A nanobody against a PadR transcription regulator domain

The target is a protein containing the N-terminal domain of a PadR transcription regulator. Its site is a surface of beta strands bordered by loops and the start of a helix, and the binder is a nanobody of 113 residues.

Target sequence: MKGTHLGEFEELVLLTIASLVNNAYSVAICDELSKHAERTVKLGVVHAVLNRLEEKGLAKSELGEATATRGGKRKRFYVPTGAGKASLVRAKEIRDQLWQKIPNLTLKQI

Starting nanobody: DVQLQASGGGSVQAGGSLRLSCVASQNLGIFYFLGWYRQVPGSQRERVALIVGYNPQYAGSVEGRFTISRDNAKNSIYLQMNNLKPEDSAVYYCRASNDDDYWGQGTQVTVSS

Predicted starting complex, target first:
């Protein structure tokens, strides 16, 4: 299937955007991913993935306001698009269908 | 199609208050970003407030004086403007954004000293 494809790390980033609920900017996304992956995720890698998600139409962003006095940095906030949400739901549905086919005995004995 | 209608502008003396309203023709839940902008003749339109979902943010020039809010039941976005100053005089425009951008037609605010 050609077209928009959601890679494993892209899916994790997009899920993290959705989980941060209207407060998803690159540093916050990086911190949340590092916490759940039990490893350091580099900010540059997160930026590259965020750019790809926007290029694919799976996320959209808006530059926020400067939050402090002169010199305060503006955060770029990300949200999943309708297409991004659909991709996450579809990926979960496929995994759920396959998990349901695994015999319970197989998982317990191995 | 989405239409936004802004209202609530008017004339007020410095130190006064006004509340702007913006009614959308569709559910606000379809939008990612909501905002209020203002424009003085001869200048570029500038943003004064932004909501990312329910997280409000403000330009430094209005922080502490203006409050942006949303009422999903009424499909409305508000801008409460307190302690108004003459430099706040402008045409105020609401914006609602998803994959596309939608703008209200504007409402004039005039603050006299």
């Amino acid at each position: 299937m050609k077209g928009t494809h959601l890679g494993e790390f892209e899916e994790l980033v997009l899920l993290t955007i959705a989980s941060l609920v209207n407060n998803a900017y690159s540093v916050a996304i990086c911190d949340e991913l590092s916490k759940h992956a039990e490893r350091t995720v580099k900010l540059g890698v997160v930026h590259a993935v965020l750019n790809r998600l926007e290029e694919k139409g799976l996320a959209k962003s808006e530059l926020g306001e400067a939050t402090a006095t002169r010199g305060g940095k503006r955060k770029r906030f990300y949200v999943p698009t309708g297409a991004g949400k659909a991709s996450l739901v579809r990926a979960k549905e496929i995994r759920d269908q396959l998990w349901q086919k695994i015999p319970n005995l197989t998982l317990k004995q191995i | 199609d989405v239409q936004l209608q802004a209202s609530g502008g008017g004339s007020v003396q410095a130190g006064g208050s006004l509340r702007l309203s913006c009614v959308a023709s569709q559910n606000l839940g379809i939008f990612y970003f909501l905002g209020w902008y203002r424009q003085v003749p001869g200048s570029q339109r500038e943003r004064v407030a932004l909501i990312v979902g329910y997280n409000p943010q403000y330009a430094g020039s209005v922080e502490g004086r203006f409050t942006i809010s949303r009422d999903n039941a009424k499909n409305s976005i508000y801008l409460q403007m307190n302690n108004l100053k003459p430099e706040d005089s402008a045409v105020y425009y609401c914006r609602a954004s998803n994959d596309d951008d939608y703008w209200g037609q504007g409402t004039q605010v005039t603050v006299s000293s």

Every structure and effect described here is computed by a predictive model, not measured. Residues are numbered sequentially along each chain, not by an antibody scheme.

The target's strands present the charged Lys60 and Glu62 beside the nonpolar Phe77 and Val79. At the start, the binder's Tyr32, Phe33 and Val52 cover the nonpolar pair. Its Arg47 and Arg95 both form salt bridges with target Glu62, and Arg47 also reaches target Glu65. Each trial mutates the best binder so far, called the reference.

The first trial changes phenylalanine 33 to tyrosine and aspartate 99 to serine. Phe33, in CDR1, rests against target Lys60, Ser61, Glu62 and Val79, while Asp99, in CDR3, hydrogen-bonds through its backbone to Lys60. As I read the prediction, the pair is a large loss for binding. The model cannot place the variant reliably, and this trial alone cannot apportion the blame.

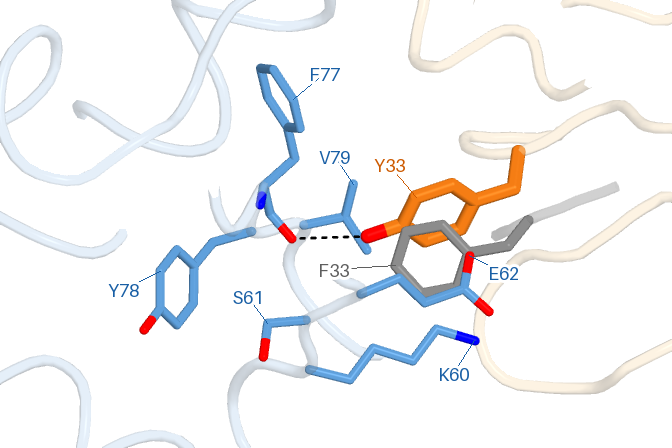
Phenylalanine 33 to tyrosine near target Lys60, Glu62 and Val79, with the old side chain gray, the new one orange and target residues blue. Only one of the repeated predictions is pictured each time, with dashes for its possible hydrogen bonds; the description keeps to bonds found in a majority of the models.

The next trial changes phenylalanine 33 to alanine, removing the ring that lies across the target's strands. Variant versus reference, then: the variant is predicted to bind far more weakly. No dependable arrangement emerges, probably because a methyl group cannot fill the space the ring occupies.

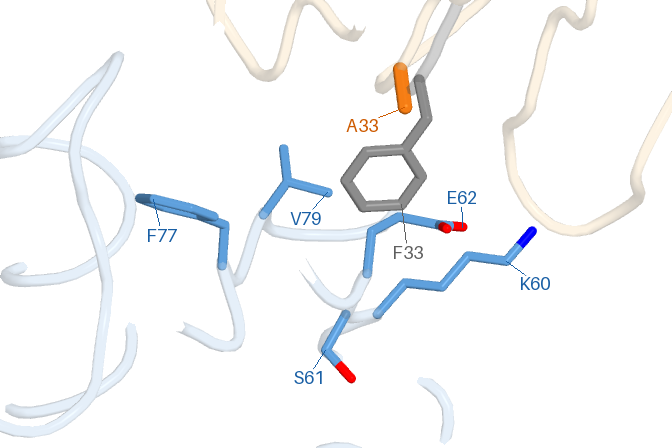
Phenylalanine 33 to alanine, with target Lys60, Ser61, Glu62 and Val79.

Glycine 53 to leucine, in CDR2, comes together with aspartate 100 to asparagine, in CDR3. Gly53 only grazes target Asn22, and Asp100 has no steady partner on the target. The mutations render the nanobody a stronger predicted binder, and both enter the reference. Leu53 lies against target Val21, Asn22 and Val79, while Asn100 just brushes Lys60. Covering two valines is a plausible source of the gain, although neither mutation is tested alone.

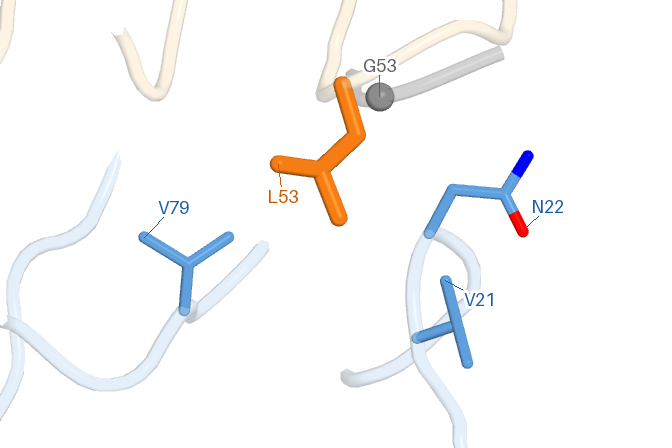
Glycine 53 to leucine, with target Val21, Asn22 and Val79.

Phenylalanine 33 to tyrosine is now tried by itself, adding a hydroxyl to the ring that meets target Lys60 through Glu62 and Val79. The change seems to hurt predicted binding badly. The variant finds no clear position, which suggests that the site lacks room or a partner for the hydroxyl.

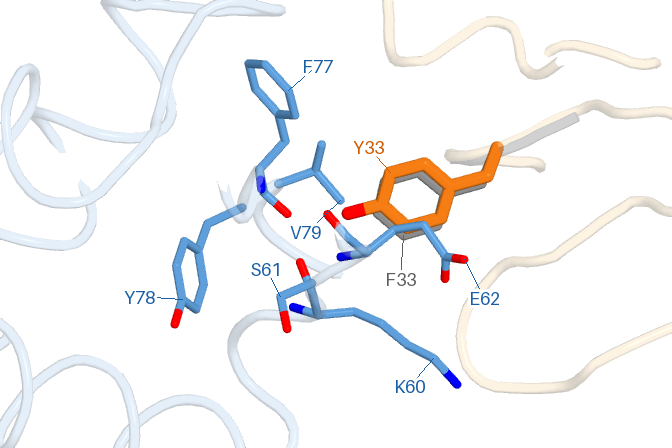
Phenylalanine 33 to tyrosine, laid onto the earlier pose beside target Glu62, Phe77 and Val79.

Another trial combines leucine 53 to tyrosine with aspartate 99 to tyrosine. Leu53 covers target Val21, Asn22 and Val79, and the backbone of Asp99 bonds to target Lys60. Set against the reference, this variant is a far weaker predicted binder. Its placement is too uncertain to yield contacts, and either new ring could be responsible.

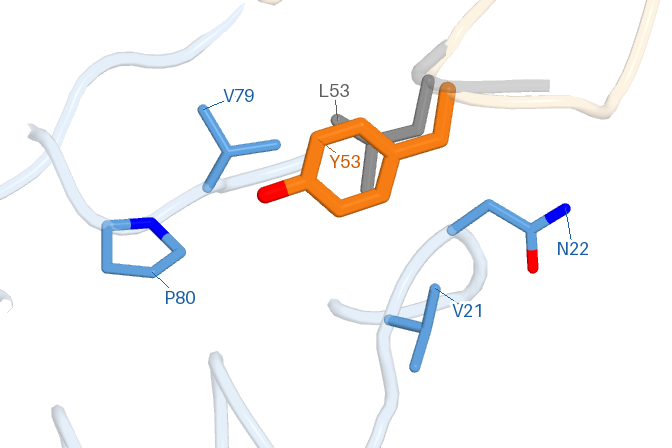
Leucine 53 to tyrosine, with target Val21, Asn22, Val79 and Pro80.

Phenylalanine 33 to histidine puts a smaller, polar ring in place of the one spanning target Lys60 through Glu62 and Val79. The expected effect is that binding gets much weaker. The complex is again poorly defined, so a flat ring apparently does not suffice; its nitrogens may be costly to bury.

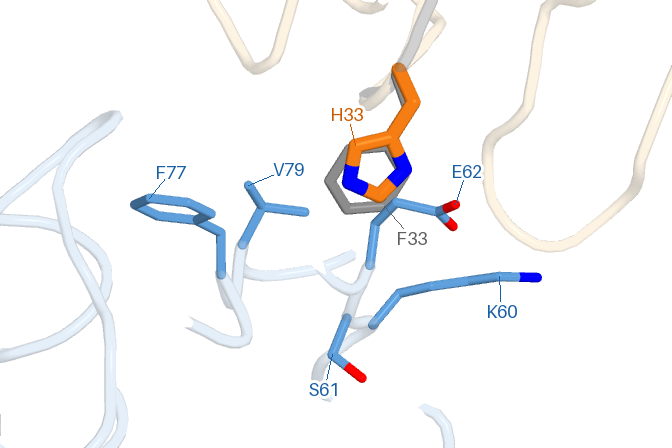
Phenylalanine 33 to histidine, laid onto the earlier pose beside target Lys60, Glu62 and Val79.

Leucine 53 to tyrosine is next made alone, at the contact with target Val21, Asn22 and Val79. I read this as a predicted gain for binding, and the variant becomes the reference. Tyr53 covers the same residues, perhaps more fully. Binder Tyr32 also exchanges its contacts with target Lys60, Thr81 and Gly82 for hydrogen bonds to Lys85 and the Pro80 backbone, and binder Arg95 comes near the like charge of Lys60. The earlier double mutant's loss therefore points to Tyr99, alone or in combination.

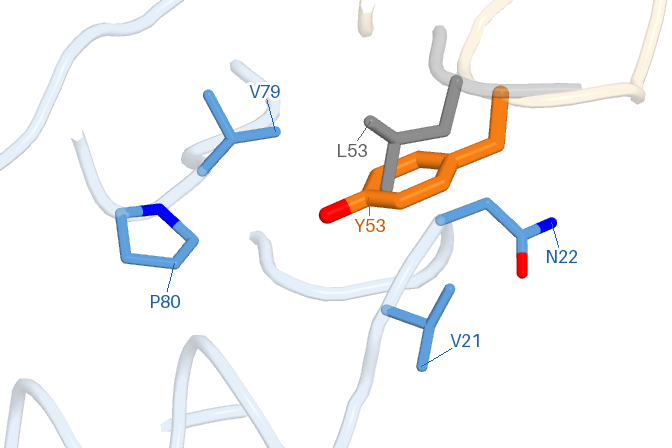
Leucine 53 to tyrosine beside target Val21, Asn22, Val79 and Pro80.

Tyrosine 53 to phenylalanine takes the hydroxyl off the ring lying on target Val21, Asn22 and Val79. Between variant and reference, the variant is computed to bind more weakly. Phe53 keeps those neighbours, but binder Tyr32 loses its bond to target Lys85. The hydroxyl may act indirectly, since it has no evident hydrogen bond of its own to the target.

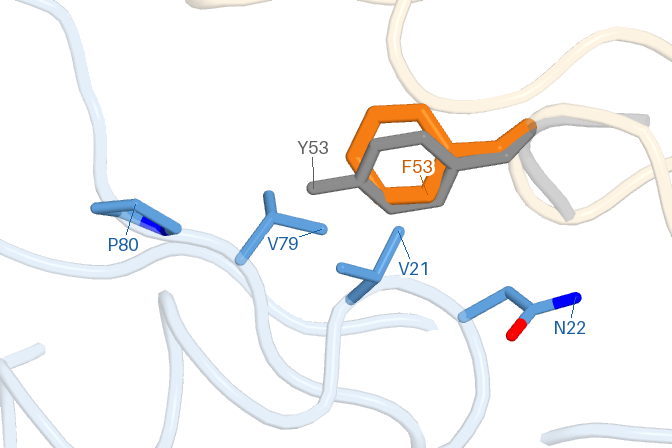
Tyrosine 53 to phenylalanine, with target Val21, Asn22 and Val79.

Phenylalanine 33 to methionine substitutes a flexible nonpolar chain for the ring, which now touches target Ser61, Glu62 and Val79. The mutation leaves the binder far less potent in the prediction. It has no trustworthy docking, implying that shape matters here as well as hydrophobicity.

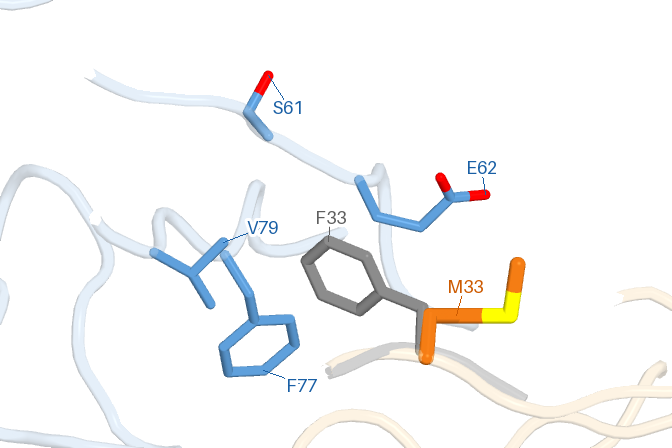
Phenylalanine 33 to methionine, laid onto the earlier pose beside target Ser61, Glu62 and Val79.

Tyrosine 53 to proline replaces the aromatic cover on target Val21, Asn22 and Val79 with a compact ring. This change appears to hurt modelled binding. Pro53 still meets all three, but binder Val52 leaves target Asn22, and binder Tyr32 gives up its bonds to target Pro80 and Lys85 for contact with Lys60 and Thr81. Tyrosine may thus help to seat the surrounding residues.

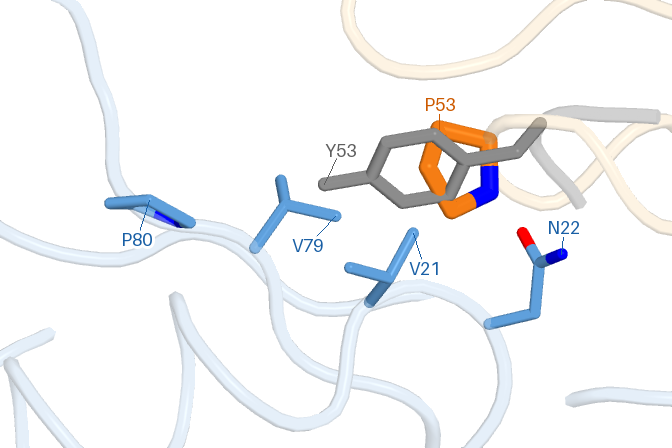
Tyrosine 53 to proline, with target Val21, Asn22, Val79 and Pro80.

Tyrosine 58 to valine alters a CDR2 residue that only skims target Glu65. Compared with the reference, the variant is a stronger predicted binder, and it takes over that role. Val58 makes only glancing contact with target Glu65 and Ala66, so the contacts do not explain the gain.

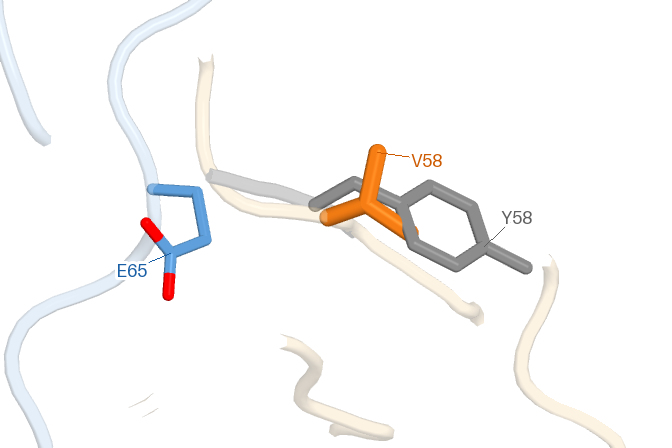
Tyrosine 58 to valine, with target Glu65.

Valine 52 to aspartate is then paired with valine 58 to serine. Val52 sits against target Asn22 and Phe77, while Val58 lies at the rim by target Glu65 and Ala66. The predicted effect is much weaker binding, with no reliable model of the complex. Burying a carboxylate beside Phe77 is a likely cost, although the serine may contribute.

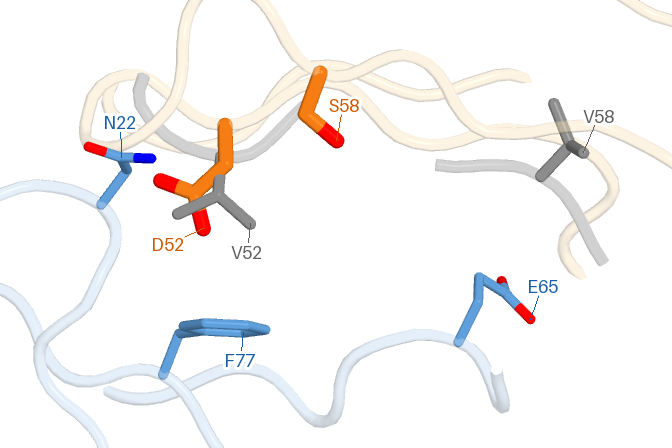
Valine 52 to aspartate and valine 58 to serine, laid onto the earlier pose beside target Asn22, Glu65 and Phe77.

In CDR3, aspartate 99 to histidine accompanies aspartate 101 to glutamate. In the current reference, Asp99 touches target Thr81 and hydrogen-bonds to the Gly82 backbone, and Asp101 forms a salt bridge with target Lys60. To my eye, the prediction shows a large loss for binding. His99 keeps the Thr81 contact without the hydrogen bond, Glu101 has no steady target contact, and binder Tyr32 loses its bond to target Pro80. The short aspartates may place their charges more precisely, though their contributions cannot be separated.

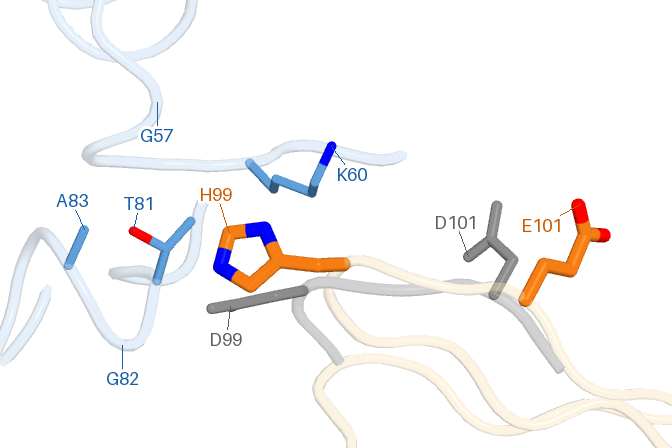
Aspartate 99 to histidine and aspartate 101 to glutamate, with target Lys60, Thr81 and Gly82.

Arginine 95 to glutamine and aspartate 99 to asparagine replace two charges with amides. Arg95 pairs with target Glu62 while lying near Lys60, and Asp99 meets target Thr81 and Gly82. So, variant against reference: the variant is modelled to bind far more weakly. Gln95 has no lasting target contact, Asn99 only grazes Thr81, and binder Val52 and Tyr53 withdraw from target Asn22. Any relief of repulsion from Lys60 seems outweighed by the lost salt bridge and hydrogen bond.

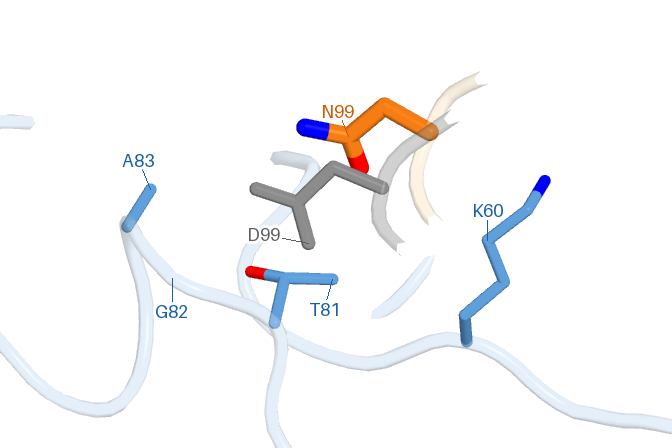
Aspartate 99 to asparagine, with target Lys60, Thr81, Gly82 and Ala83.

Tyrosine 53 to glycine restores the starting residue opposite target Val21, Asn22 and Val79, all of which the ring touches. The mutation makes the binder less potent, as computed. Gly53 scarcely reaches Asn22, and binder Tyr32 and Ser97 lose their bonds to target Pro80 and Lys60, respectively. A new bond from binder Asn55 to the Asn22 backbone apparently cannot compensate.

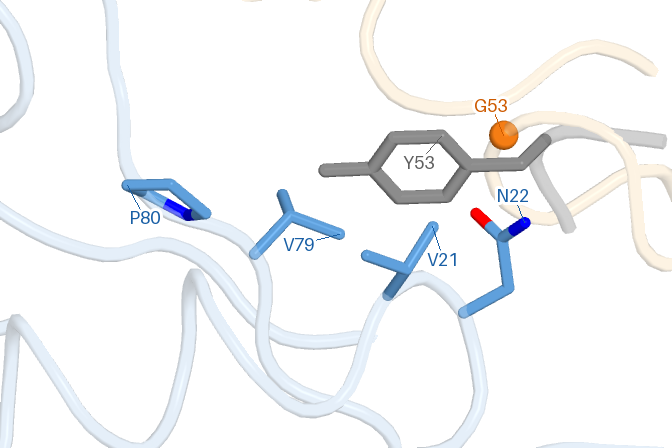
Tyrosine 53 to glycine, with target Val21, Asn22 and Val79.

Phenylalanine 33 to valine puts a short, branched side chain where the ring meets target Ser61, Glu62 and Val79. Binding is expected to become much weaker. The model settles on no convincing complex, consistent with a need for the size and shape of a plain phenyl ring.

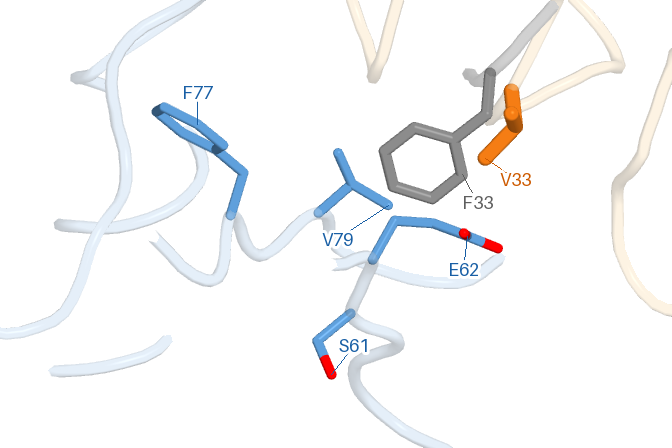
Phenylalanine 33 to valine, with target Ser61, Glu62, Phe77 and Val79.

The best design carries glycine 53 to tyrosine, tyrosine 58 to valine and aspartate 100 to asparagine. It is predicted to bind far better than the start, with a confidently modelled interface.

Final nanobody: DVQLQASGGGSVQAGGSLRLSCVASQNLGIFYFLGWYRQVPGSQRERVALIVYYNPQVAGSVEGRFTISRDNAKNSIYLQMNNLKPEDSAVYYCRASNDNDYWGQGTQVTVSS

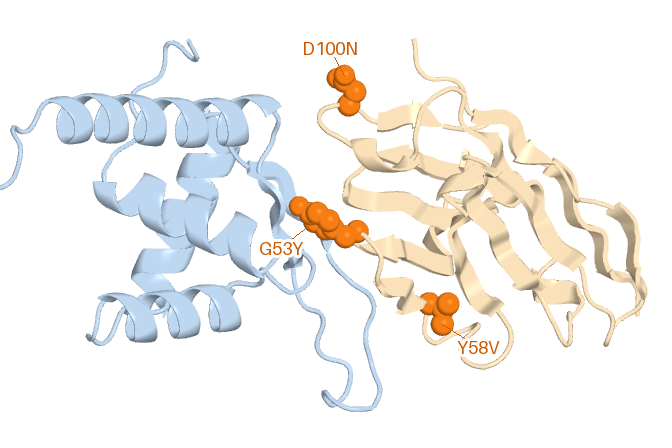
The final complex, with the target pale blue, the binder pale orange and side chains that differ from the start as orange spheres.

The predictions favor a nonpolar centre on the binder. They call for phenylalanine at position 33, over the target's strands, where tyrosine, histidine, methionine, valine and alanine all fare far worse. At position 53, against target Val21, Asn22 and Val79, they prefer tyrosine to leucine, phenylalanine, proline or glycine. They also prefer valine to tyrosine at the peripheral position 58, for reasons that remain unclear.

Around this centre, the favored design matches the target's polar groups: binder Arg47 and Arg95 face target Glu62, binder Asp101 faces target Lys60, and binder Tyr32 and Asp99 bond to the target backbone at Pro80 and Gly82. Tyr32 and Arg47 are never varied, and the evidence on the others comes from paired mutations. Within those limits, the predictions favor keeping Arg95, Asp99 and Asp101, and avoiding an acidic residue in place of binder Val52 beside target Phe77.